# Point mutations in a minibinder against a lipocalin-like protein

The target is a lipocalin-like protein from Larkinella; the sequence shown may be one domain of it.

Target sequence: MKKVLLFLFVLIAFAACKKDNNDPQPDEKPVATPAEKVAGTYKLSSFHFIEGANEVELPTLPLVEGGKTVASGTAKMTKKSDGKVGLDLSLFIEGEGNVSLLEDQVIEVREVGSNFGLYVDGQRIGDADGGFIIFNISEKDPDTGEELKLAFNAKK

Starting minibinder sequence, 64 residues: SILKKLREKNILRKIISLIIPLILRYSNVDFRVVRDNDTIYFYFRRGGGESYVRIRVPEAFLRR

Predicted complex (target, then binder):
């Protein structure tokens, strides 16, 4: 099978020739995408949740009692594409464990000045810089007038 | 919407029902309960400082 051996030889030589051309140089390095810069796991520093007459406000997280963490929060941003992340948002509560609020919520990430804007369905719902997240969504139910809000700050 | 999906899961009521008894287990936590018509406010704080947990519920929540 001489043709198979010649084919493999050509492939090896072709790959070897390309190695020198792929050496990183300053002006040719790939630039990290918005999603890559925002991706990571963040710890909540505050939490605010409103559904009509029900409200919880945690101005500071984690909650520490008796020398242990009794409540904390996590925001995990996972890259989905160059301009999109999936958000997993959860609270840890002693005795219960993790309470999931959002699972793989798609968020569009766009450059805004030196930072990033966070968008859902074209609406700006937060900001990020790769080490810090501000998230704030709110609406008023047009039929009932009920106030709905979910907001947090988070830091790596 | 994200908020309407969360409302359908009753996540906030679950969080409230977990946090109130958890904090009340700790003896170093001061709390104040204020009733304003049919609304109940819980303010939890340490050492006379600012409230570090604030909770609002309808009065009917406590009848359960």
């Amino acid at each position: 099978m001489k043709k198979v051996l010649l084919f493999l030889f050509v492939l090896i030589a072709f790959a070897a020739c390309k190695k020198d051309n792929n050496d990183p140089q300053p002006d040719e390095k790939p630039v990290a995408t918005p999603a890559e810069k925002v991706a990571g796991t963040y710890k909540l520093s505050s939490f605010h949740f409103i559904e009509g007459a029900n409200e919880v406000e945690l101005p500071t997280l984690p909650l520490v009692e008796g020398g242990k963490t009794v409540a904390s929060g996590t925001a995990k941003m996972t890259k989905k594409s160059d301009g999109k992340v999936g958000l997993d948002l959860s609270l840890f509560i002693e005795g219960e464990g993790n309470v999931s609020l959002l699972e793989d919520q798609v968020i569009e990430v766009r450059e805004v000045g030196s930072n990033f804007g966070l968008y859902v369905d074209g609406q700006r719902i937060g900001d990020a810089d790769g080490g810090f997240i501000i998230f704030n969504i709110s609406e008023k139910d047009p039929d009932t007038g009920e106030e709905l809000k979910l907001a947090f700050n988070a830091k790596k | 919407s994200i908020l309407k999906k969360l409302r359908e899961k009753n996540i906030l009521r679950k969080i409230i029902s977990l946090i109130i008894p958890l904090i009340l287990r700790y003896s170093n936590v001061d709390f104040r309960v204020v009733r304003d018509n049919d609304t109940i406010y819980f303010y939890f704080r340490r050492g006379g400082g600012e409230s570090y947990v604030r909770i609002r519920v309808p009065e009917a929540f406590l009848r359960r």

Everything here is computed, not measured: the structures are models, and each verdict comes from a prediction model's scoring of the interface rather than from a lab assay.

## L12R

The first candidate changes Leu12, in the binder's second helix, to arginine. In the parent sequence, here the starting design, Leu12 packs against the target's Phe49, Ile50, Glu51, Asn54 and Val56. The mutation swaps a greasy side chain for a long, positively charged one.

This candidate ranks far worse, so the parent sequence stays as it is. Arg12 keeps contact with Phe49 and Glu51 and forms a salt bridge with Glu51, but its packing on Ile50, Asn54 and Val56 is gone, and the whole binder shifts its pose. A likely reason is that one new charge pair does not repay the loss of a hydrophobic side chain from a largely hydrophobic contact.

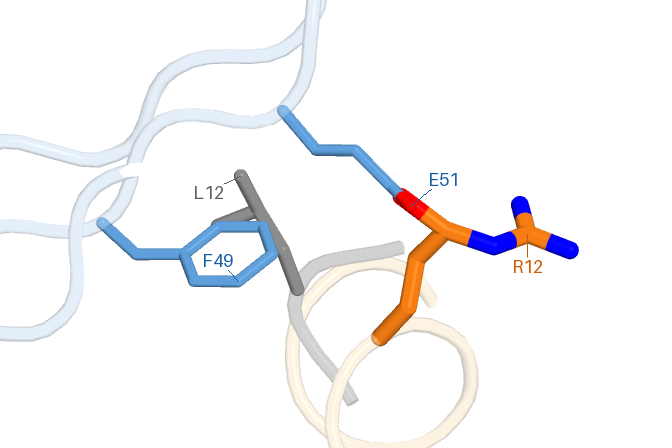
L12R with the old binder laid onto the new pose: old side chain in gray, new one in orange, and target residues Phe49 and Glu51 in blue. Here and below, any dashes link polar atoms that lie close in one sampled model; a bond that most other predictions lack is treated as absent in the text.

## V57A

Val57 lies in the binder's third strand, close to the end of the chain. It makes only slight contact with the target's Ala53 and Asn54. This candidate trims it to alanine, which is still nonpolar but smaller.

The mutation outperforms the parent sequence in silico and is carried forward. Ala57 has the same slight contact with Ala53 and Asn54 as valine did. The one listed gain is next door but one, where the binder's Ile55 now packs against the target's Val56. The smaller side chain may let the strand settle a little differently, but the contacts alone do not establish that.

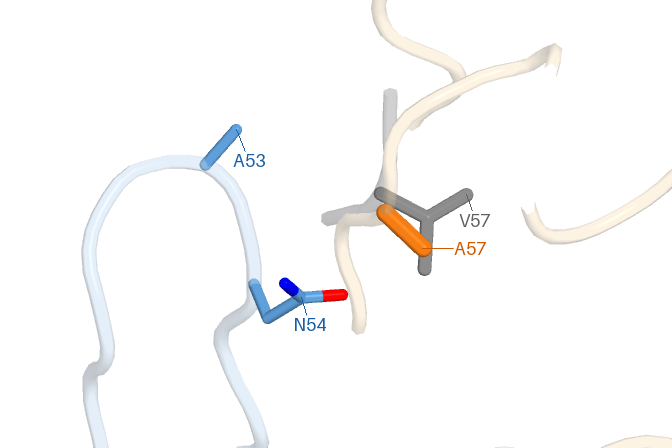
V57A, with target residues Ala53 and Asn54 drawn.

## F61Y

The parent sequence now carries V57A. Phe61 sits in the short third helix near the binder's C-terminus and only grazes the target's Asn54. The mutation to tyrosine keeps the aromatic ring and adds a hydroxyl group.

The result is a large drop in rank, and the mutation is not kept. Tyr61 touches Asn54 as lightly as phenylalanine did, and the binder's Arg54 even picks up a salt bridge with the target's Glu55. Nothing in the interface contacts accounts for the size of the loss. One possibility is that the added polar group is poorly tolerated by the binder's own fold.

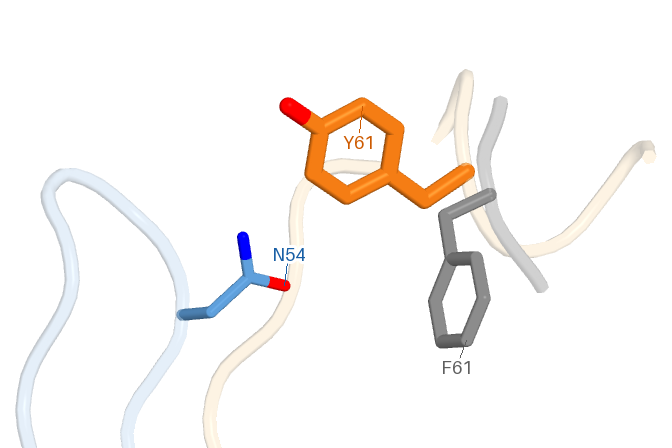
F61Y, with target residue Asn54 drawn.

## Y52I

Tyr52, in the third strand, packs against the target's Leu63 and makes a hydrogen bond to Glu65. Isoleucine can offer the hydrophobic part of that interaction but has no polar group in its side chain.

This candidate ranks about the same as the parent sequence, which stays in place. Ile52 still packs on Leu63, while the hydrogen bond to Glu65 disappears. Around it, the binder's Ile15 gains contact with the target's Val56 and Val29 gains contact with Glu65, while Val53 loses Leu63 and Ile55 loses Val56. The hydrophobic contact with Leu63 is probably worth more here than the hydrogen bond, though the neighboring changes blur the comparison.

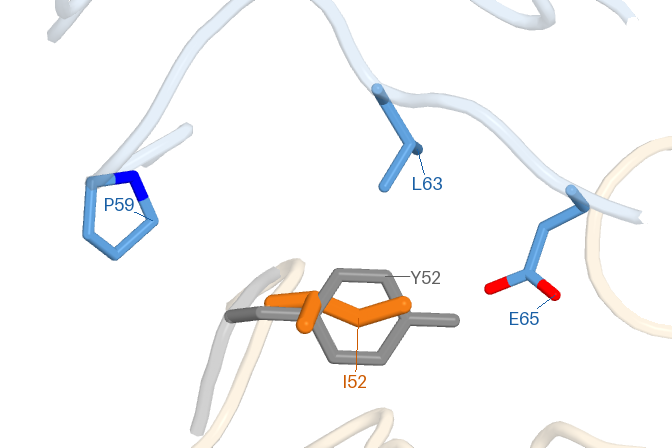
Y52I, with target residues Pro59, Leu63 and Glu65 drawn.

## L6Y

Leu6 is in the binder's first helix, where it packs against a hydrophobic group on the target: Phe49, Leu101 and Leu102. Tyrosine is larger and aromatic, and it brings a hydroxyl.

The candidate underperforms the parent sequence in silico and is dropped. Tyr6 holds on to Phe49 and gains a hydrogen bond to Glu51, but both leucine contacts are lost. Nearby, Ile2 loses Gln105, and Leu3 loses Ser138 and Glu139, even as Arg7 gains a salt bridge with Glu103. The bulkier, more polar side chain seems a poorer match for the two target leucines.

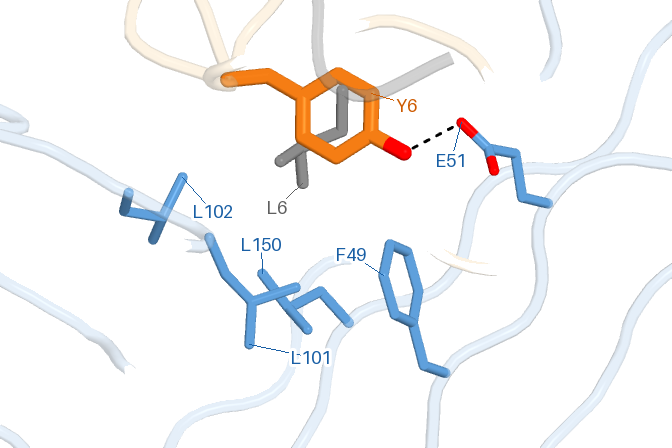
L6Y, with target residues Phe49, Glu51, Leu101, Leu102 and Leu150 drawn.

## T39D

Thr39 lies in the binder's second strand, at the margin of the interface, with slight contact to the target's Ala53. The mutation to aspartate replaces a small, neutral polar side chain with a negatively charged one.

Predicted binding weakens sharply, and the parent sequence is unchanged. Asp39 touches Ala53 no more than threonine did, and the only listed loss is the packing of the binder's Ile55 on the target's Val56. That same contact also goes missing in Y52I without a change in rank, so it is not a sufficient explanation. The target does carry several acidic residues in this region, including Glu51 and Glu55, so repulsion between negative charges is a plausible inference.

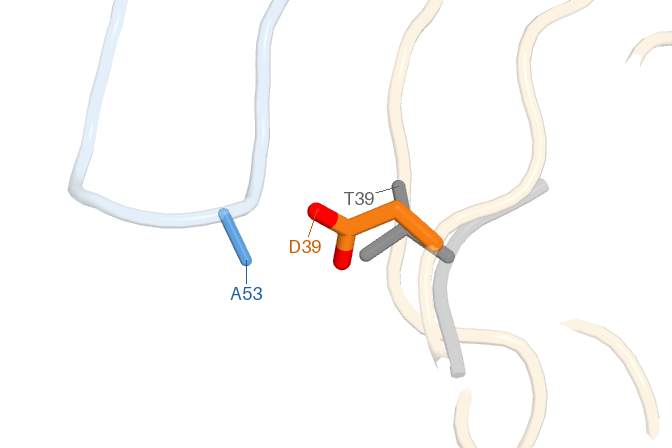
T39D, with target residue Ala53 drawn.

## Y26H

Tyr26, in the loop after the second helix, packs against the target's Glu65, Lys68 and Val70 and makes a hydrogen bond to Glu94. Histidine is smaller but also has an aromatic ring that can take part in hydrogen bonds.

The ranking hardly moves, so the mutation is not adopted. His26 keeps the hydrogen bond to Glu94 and the packing on Glu65 and Val70, giving up only Lys68. The likely reading is that a ring with some polar character is enough at this position, and that the contact with Lys68 adds little.

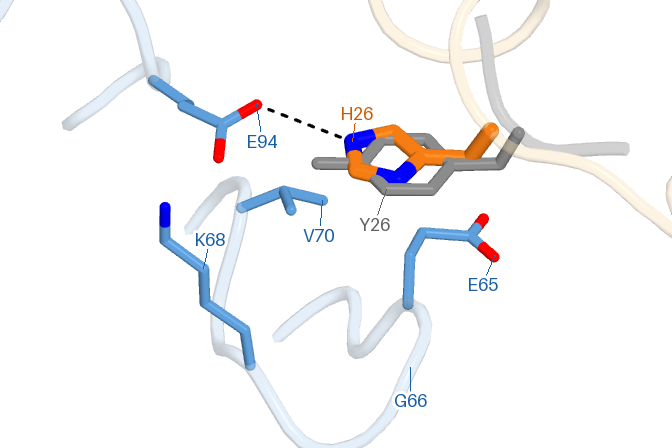
Y26H, with target residues Glu65, Gly66, Lys68, Val70 and Glu94 drawn.

## I23Y

Ile23 is near the end of the second helix and only skims the target's Leu63 and Glu65. Tyrosine gives this position more reach, an aromatic surface and a hydroxyl.

Despite the larger side chain, the candidate comes out level with the parent sequence, which is retained. Tyr23 now packs on Leu63, Glu65 and Val70 and forms a hydrogen bond to Glu65. These are real additions in the model, yet they bring no predicted benefit. Tyr26 already contacts Glu65 and Val70, so the new contacts may be partly redundant.

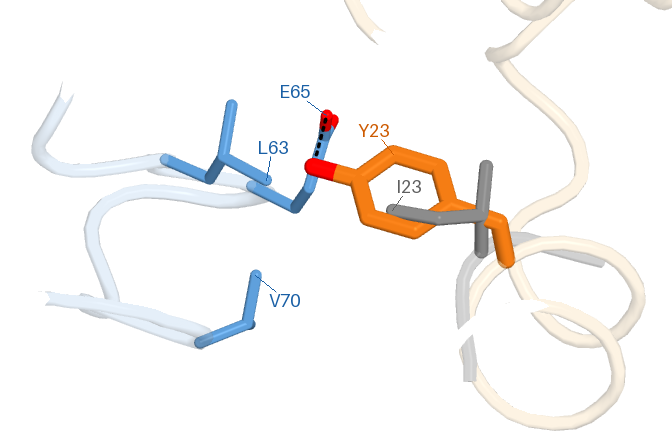
I23Y, with target residues Leu63, Glu65 and Val70 drawn.

## I2L

Ile2 begins the binder's first helix and packs against the target's Gln105, Val120 and Ile137. Leucine has the same size and the same hydrophobic character, but a different shape.

In silico this is a neutral swap, and the parent sequence keeps its isoleucine. Leu2 packs on Leu102 and Gln105, losing Val120 and Ile137. Other contacts go too: Leu6 with Leu102, the backbone hydrogen bond from Arg7 to Glu51, and Ile11 with Phe49. Since the rank holds, none of these contacts looks indispensable by itself; preserved hydrophobicity at position 2 may be what matters.

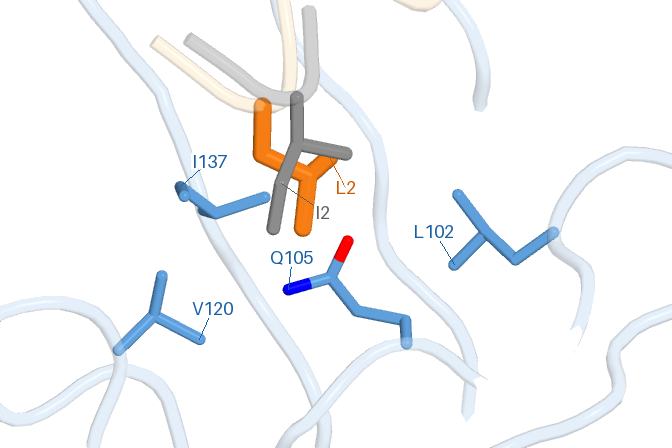
I2L, with target residues Leu102, Gln105, Val120 and Ile137 drawn.

## S51P

Ser51 sits in the loop just before the third strand and has only marginal contact with the target's Pro59. The mutation to proline removes a small polar side chain and puts in a rigid, nonpolar residue.

This candidate ranks better than the parent sequence, so S51P joins V57A in the new parent. The contact with Pro59 is as marginal as before, and no other contact is listed as gained or lost. The interface therefore does not explain the improvement. Proline's rigidity may steady the loop ahead of the strand, but that is only an inference.

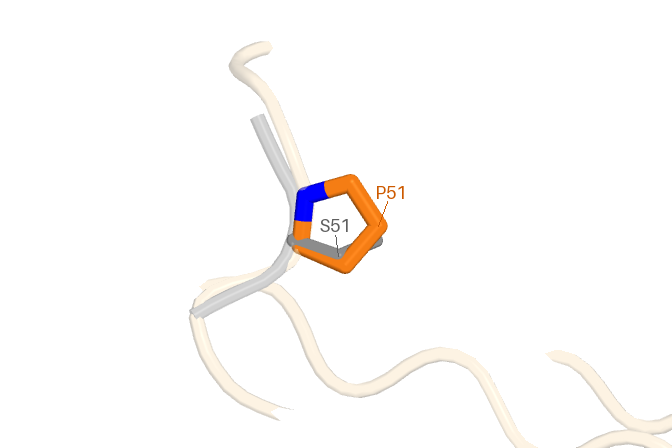
S51P, with no target residue close enough to be drawn.

## I16A

With V57A/S51P as the parent sequence, the next candidate turns to Ile16 in the second helix. Ile16 packs against the target's Asn54 and Val56. Alanine keeps the position nonpolar but removes most of the side chain.

The mutation is predicted to weaken binding by a large margin, and it is rejected. Ala16 has just a slight contact with Val56 and none with Asn54. Neighbors gain some packing, with Lys14 on Val99, Ile15 on Val56 and Ile19 on Leu58, but Arg56 loses its hydrogen bond to the backbone of Gly52 and Pro58 loses Ala53. The lost hydrophobic bulk is the simplest explanation.

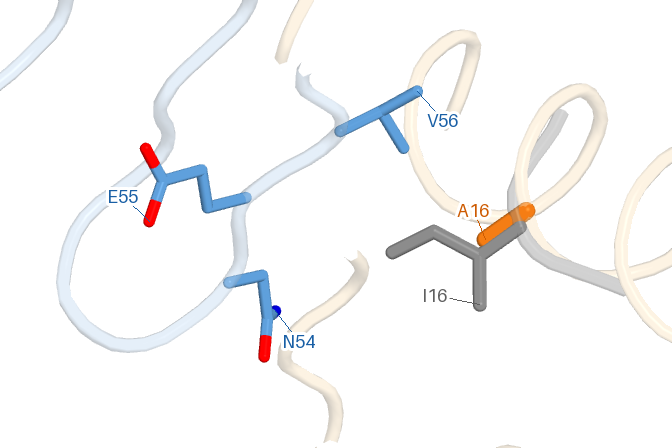
I16A, with target residues Asn54, Glu55 and Val56 drawn.

## R56H

Arg56, in the third strand, is among the binder's busiest residues. Its side chain hydrogen-bonds to the backbone of the target's Gly52 and forms a salt bridge with Glu55. It also packs on Ala53 and Glu55, and its backbone pairs with that of Glu55. Histidine is shorter and usually carries less positive charge.

The candidate ranks worse, and arginine remains in the parent sequence. His56 retains the backbone pairing, packs on Glu55 and hydrogen-bonds to it, but the salt bridge, the Gly52 bond and the Ala53 contact are gone. A new backbone hydrogen bond between Ala57 and the target's Ala53 does not make up the difference. Arginine's full charge and length probably suit this acidic site better.

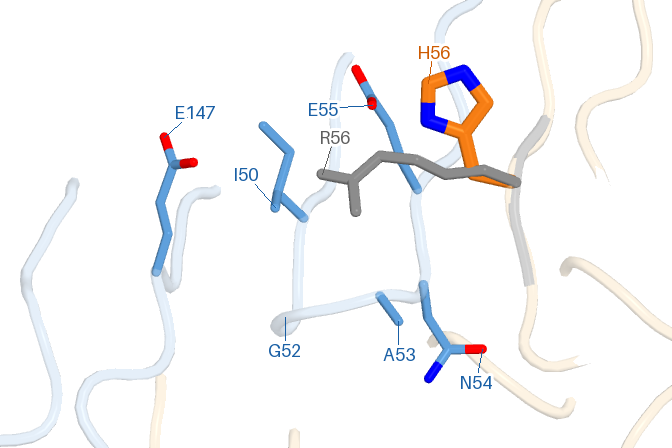
R56H, with target residues Ile50, Gly52, Ala53, Asn54, Glu55 and Glu147 drawn.

## F44L

Phe44 is in the second strand and has no lasting contact with the target. Changing it to leucine keeps a hydrophobic side chain but gives up the aromatic ring.

The drop in rank is large, and the mutation is left out. Leu44 also lacks any lasting target contact, and the only listed change is a gain: Arg56 makes a side-chain hydrogen bond to the backbone of Ala53. The interface offers no reason for the loss. Phe44 may instead support the binder's own fold, where leucine would not fill the same space.

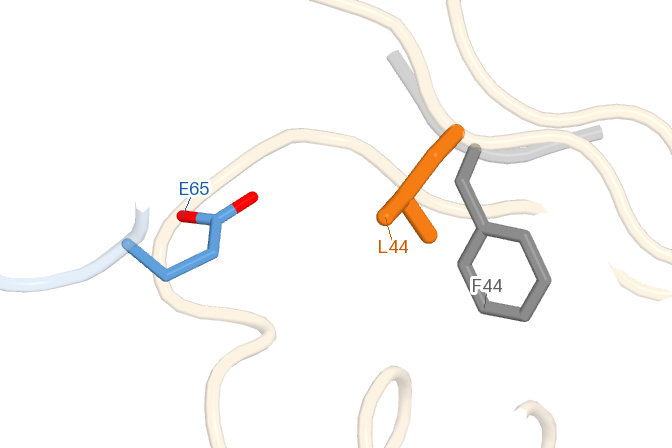
F44L, with target residue Glu65 drawn.

## I11Q

Ile11, in the second helix, packs on the target's Phe49 and Leu101. Glutamine is of roughly similar size but polar, so it can form hydrogen bonds at the cost of hydrophobicity.

This candidate is predicted to weaken binding, and the parent sequence stands. Gln11 packs on Leu101 and its side chain hydrogen-bonds to the backbone of Ser100, but contact with Phe49 is lost. Elsewhere Ile2 gains Leu102, Lys5 gains a hydrogen bond to Gln105, and Leu6 gains Leu150. Even with those gains the rank falls, which suggests that a polar side chain is a poor trade between Phe49 and Leu101.

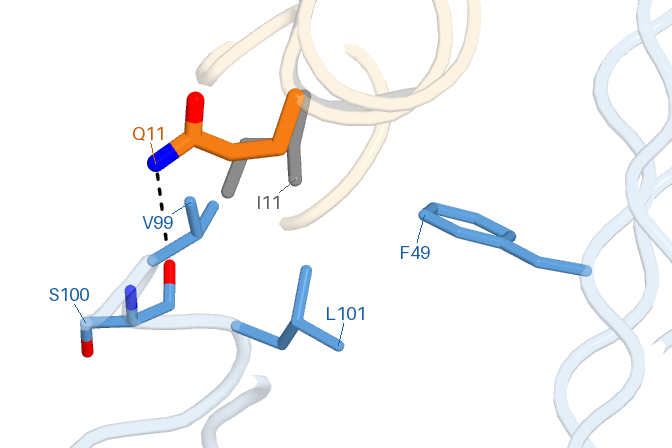
I11Q, with target residues Phe49, Val99, Ser100 and Leu101 drawn.

## I15L

Ile15 is also in the second helix, packing on the target's Phe49 and Leu91. Leucine is an equally large hydrophobic residue with its branch placed differently.

The two versions are close to a tie, and isoleucine stays. Leu15 packs on Phe47, Phe49, Leu91 and Val99, a wider set than before, while Leu12 gains Glu55 and Lys14 gains Val99. The extra contacts do not translate into a better rank. With size and polarity unchanged, a neutral result is unsurprising.

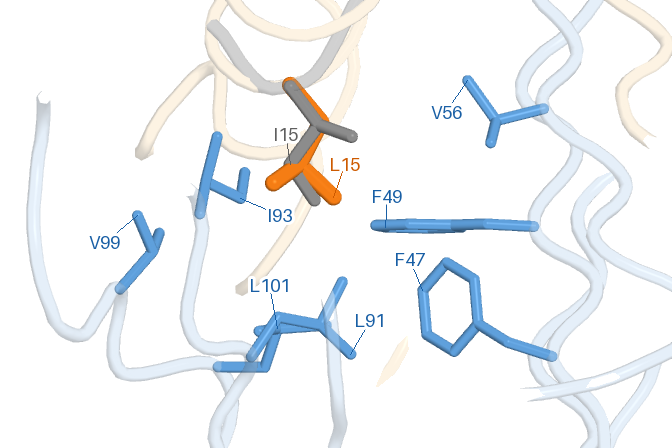
I15L, with target residues Phe47, Phe49, Val56, Leu91, Ile93, Val99 and Leu101 drawn.

## I55R

Ile55, in the third strand, makes slight contact with the target's Glu55 and Val56. Arginine is longer and positively charged, and there is an acidic residue close by.

The candidate falls far behind the parent sequence and is discarded. Arg55 has no lasting contact with the target, not even with Glu55. Arg46 loses its salt bridge with Glu65, and Tyr52 loses both Leu63 and its hydrogen bond to Glu65. The small gains made by Ile19, Tyr26 and Asp30 do not offset this. A charged side chain probably fits badly where isoleucine sat, disturbing the contacts around it.

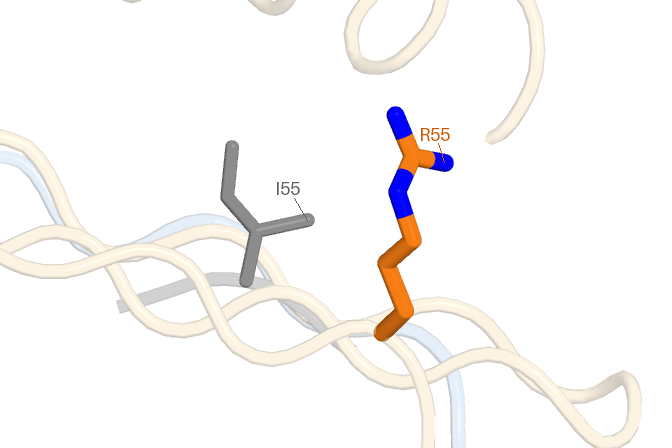
I55R, with the old binder laid onto the new pose and no target residue close enough to be drawn.

## K4R

Lys4, in the first helix, lightly touches the target's Glu139, Asp141 and Leu148. Arginine keeps the positive charge on a larger side chain.

No meaningful change in rank follows, so lysine is retained. Arg4 forms a salt bridge with Glu139, but Leu6 loses Leu102 and the backbone hydrogen bond from Arg7 to Glu51 disappears. The gain and the losses may roughly cancel; conserving the charge is the plain common thread.

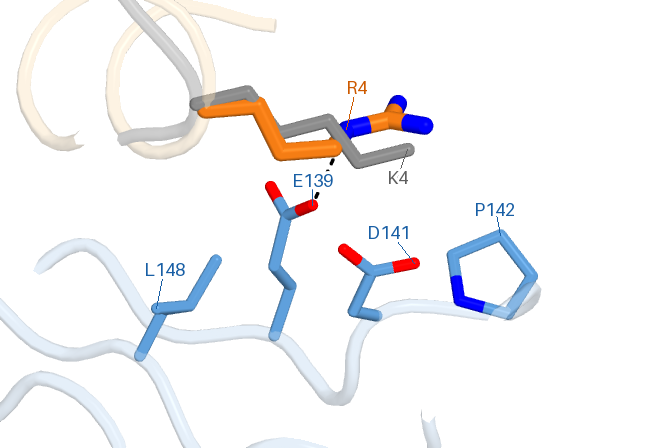
K4R, with target residues Glu139, Asp141, Pro142 and Leu148 drawn.

## R7K

Arg7, in the first helix, forms salt bridges with the target's Asp141 and Glu146, packs on Glu51 and Leu148, and hydrogen-bonds to Glu51 through its own backbone. Lysine carries the same charge on a slimmer side chain.

This mutation also leaves the ranking essentially flat, and arginine stays. Lys7 preserves both salt bridges, the backbone hydrogen bond and the packing on Glu51, losing only Leu148. Lys4 gains salt bridges with Asp141 and Asp143, while Leu6 loses Leu102. Positive charge appears to be the feature that counts opposite these acidic residues.

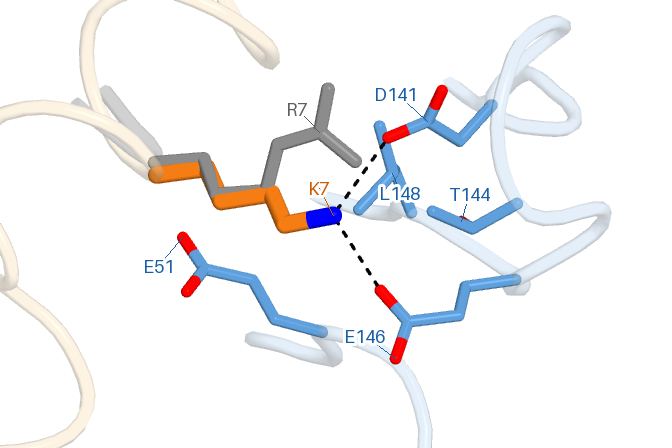
R7K, with target residues Glu51, Asp141, Thr144, Glu146 and Leu148 drawn.

## L3A

Leu3, near the start of the first helix, packs on six target residues: Ile137, Ser138, Glu139, Leu148, Lys149 and Leu150. Alanine is nonpolar as well, but far smaller.

The candidate ranks worse, and leucine is kept. Ala3 reaches only Glu139 and Leu148. Ser1 loses its hydrogen bond to Glu139, and Arg7 loses its backbone bond to and packing on Glu51, although Leu6 gains Leu148 and Leu150 and Lys5 gains a hydrogen bond to Gln105. The missing hydrophobic bulk is the likeliest cause.

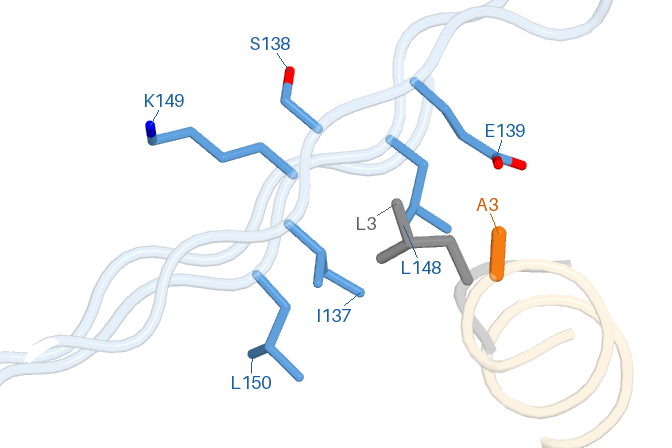
L3A, with target residues Ile137, Ser138, Glu139, Leu148, Lys149 and Leu150 drawn.

## The resulting design

The best design overall is V57A/S51P, which ranks better than the starting design in silico.

Final binder sequence: SILKKLREKNILRKIISLIIPLILRYSNVDFRVVRDNDTIYFYFRRGGGEPYVRIRAPEAFLRR

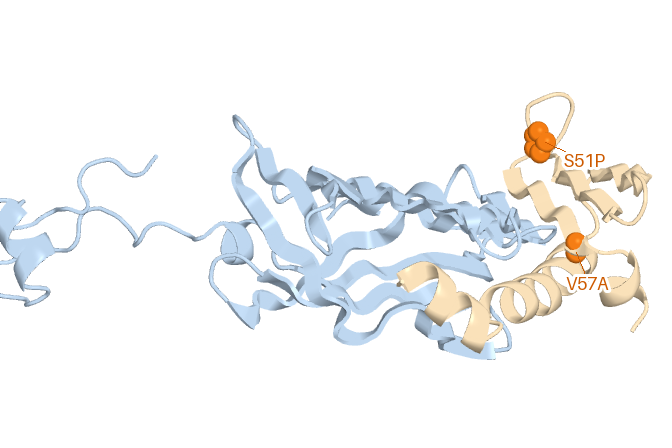
The whole final complex, with the target in pale blue, the binder in pale orange, and the side chains that differ from the start as orange spheres.

## What this target wants from a binder

The predictions favor a hydrophobic face along the first two helices. Leu3, Leu6, Ile11, Leu12 and Ile16 meet target residues such as Phe49, Val56, Leu101 and Leu150, and every tested change that makes one of them smaller or more polar ranks worse. Positions 2 and 15 accept an exchange between isoleucine and leucine, but nothing more drastic is tested there.

Around that face, the target is acidic. Arginine is favored over histidine at position 56, opposite Glu55, while positions 4 and 7 accept either lysine or arginine. Positive charge is no cure-all: it ranks far worse at positions 12 and 55, as does negative charge at position 39.

Positions 23, 26 and 52 are more forgiving, and added contacts there do not necessarily help. Phe44 and Phe61 are best left alone, even though the contacts do not show why. The two accepted mutations, V57A and S51P, also sit where contact is slight, and S51P is tested only with V57A already present. The predictions therefore favor guarding the hydrophobic core and its matching charges first, then looking for gains at the quiet edges.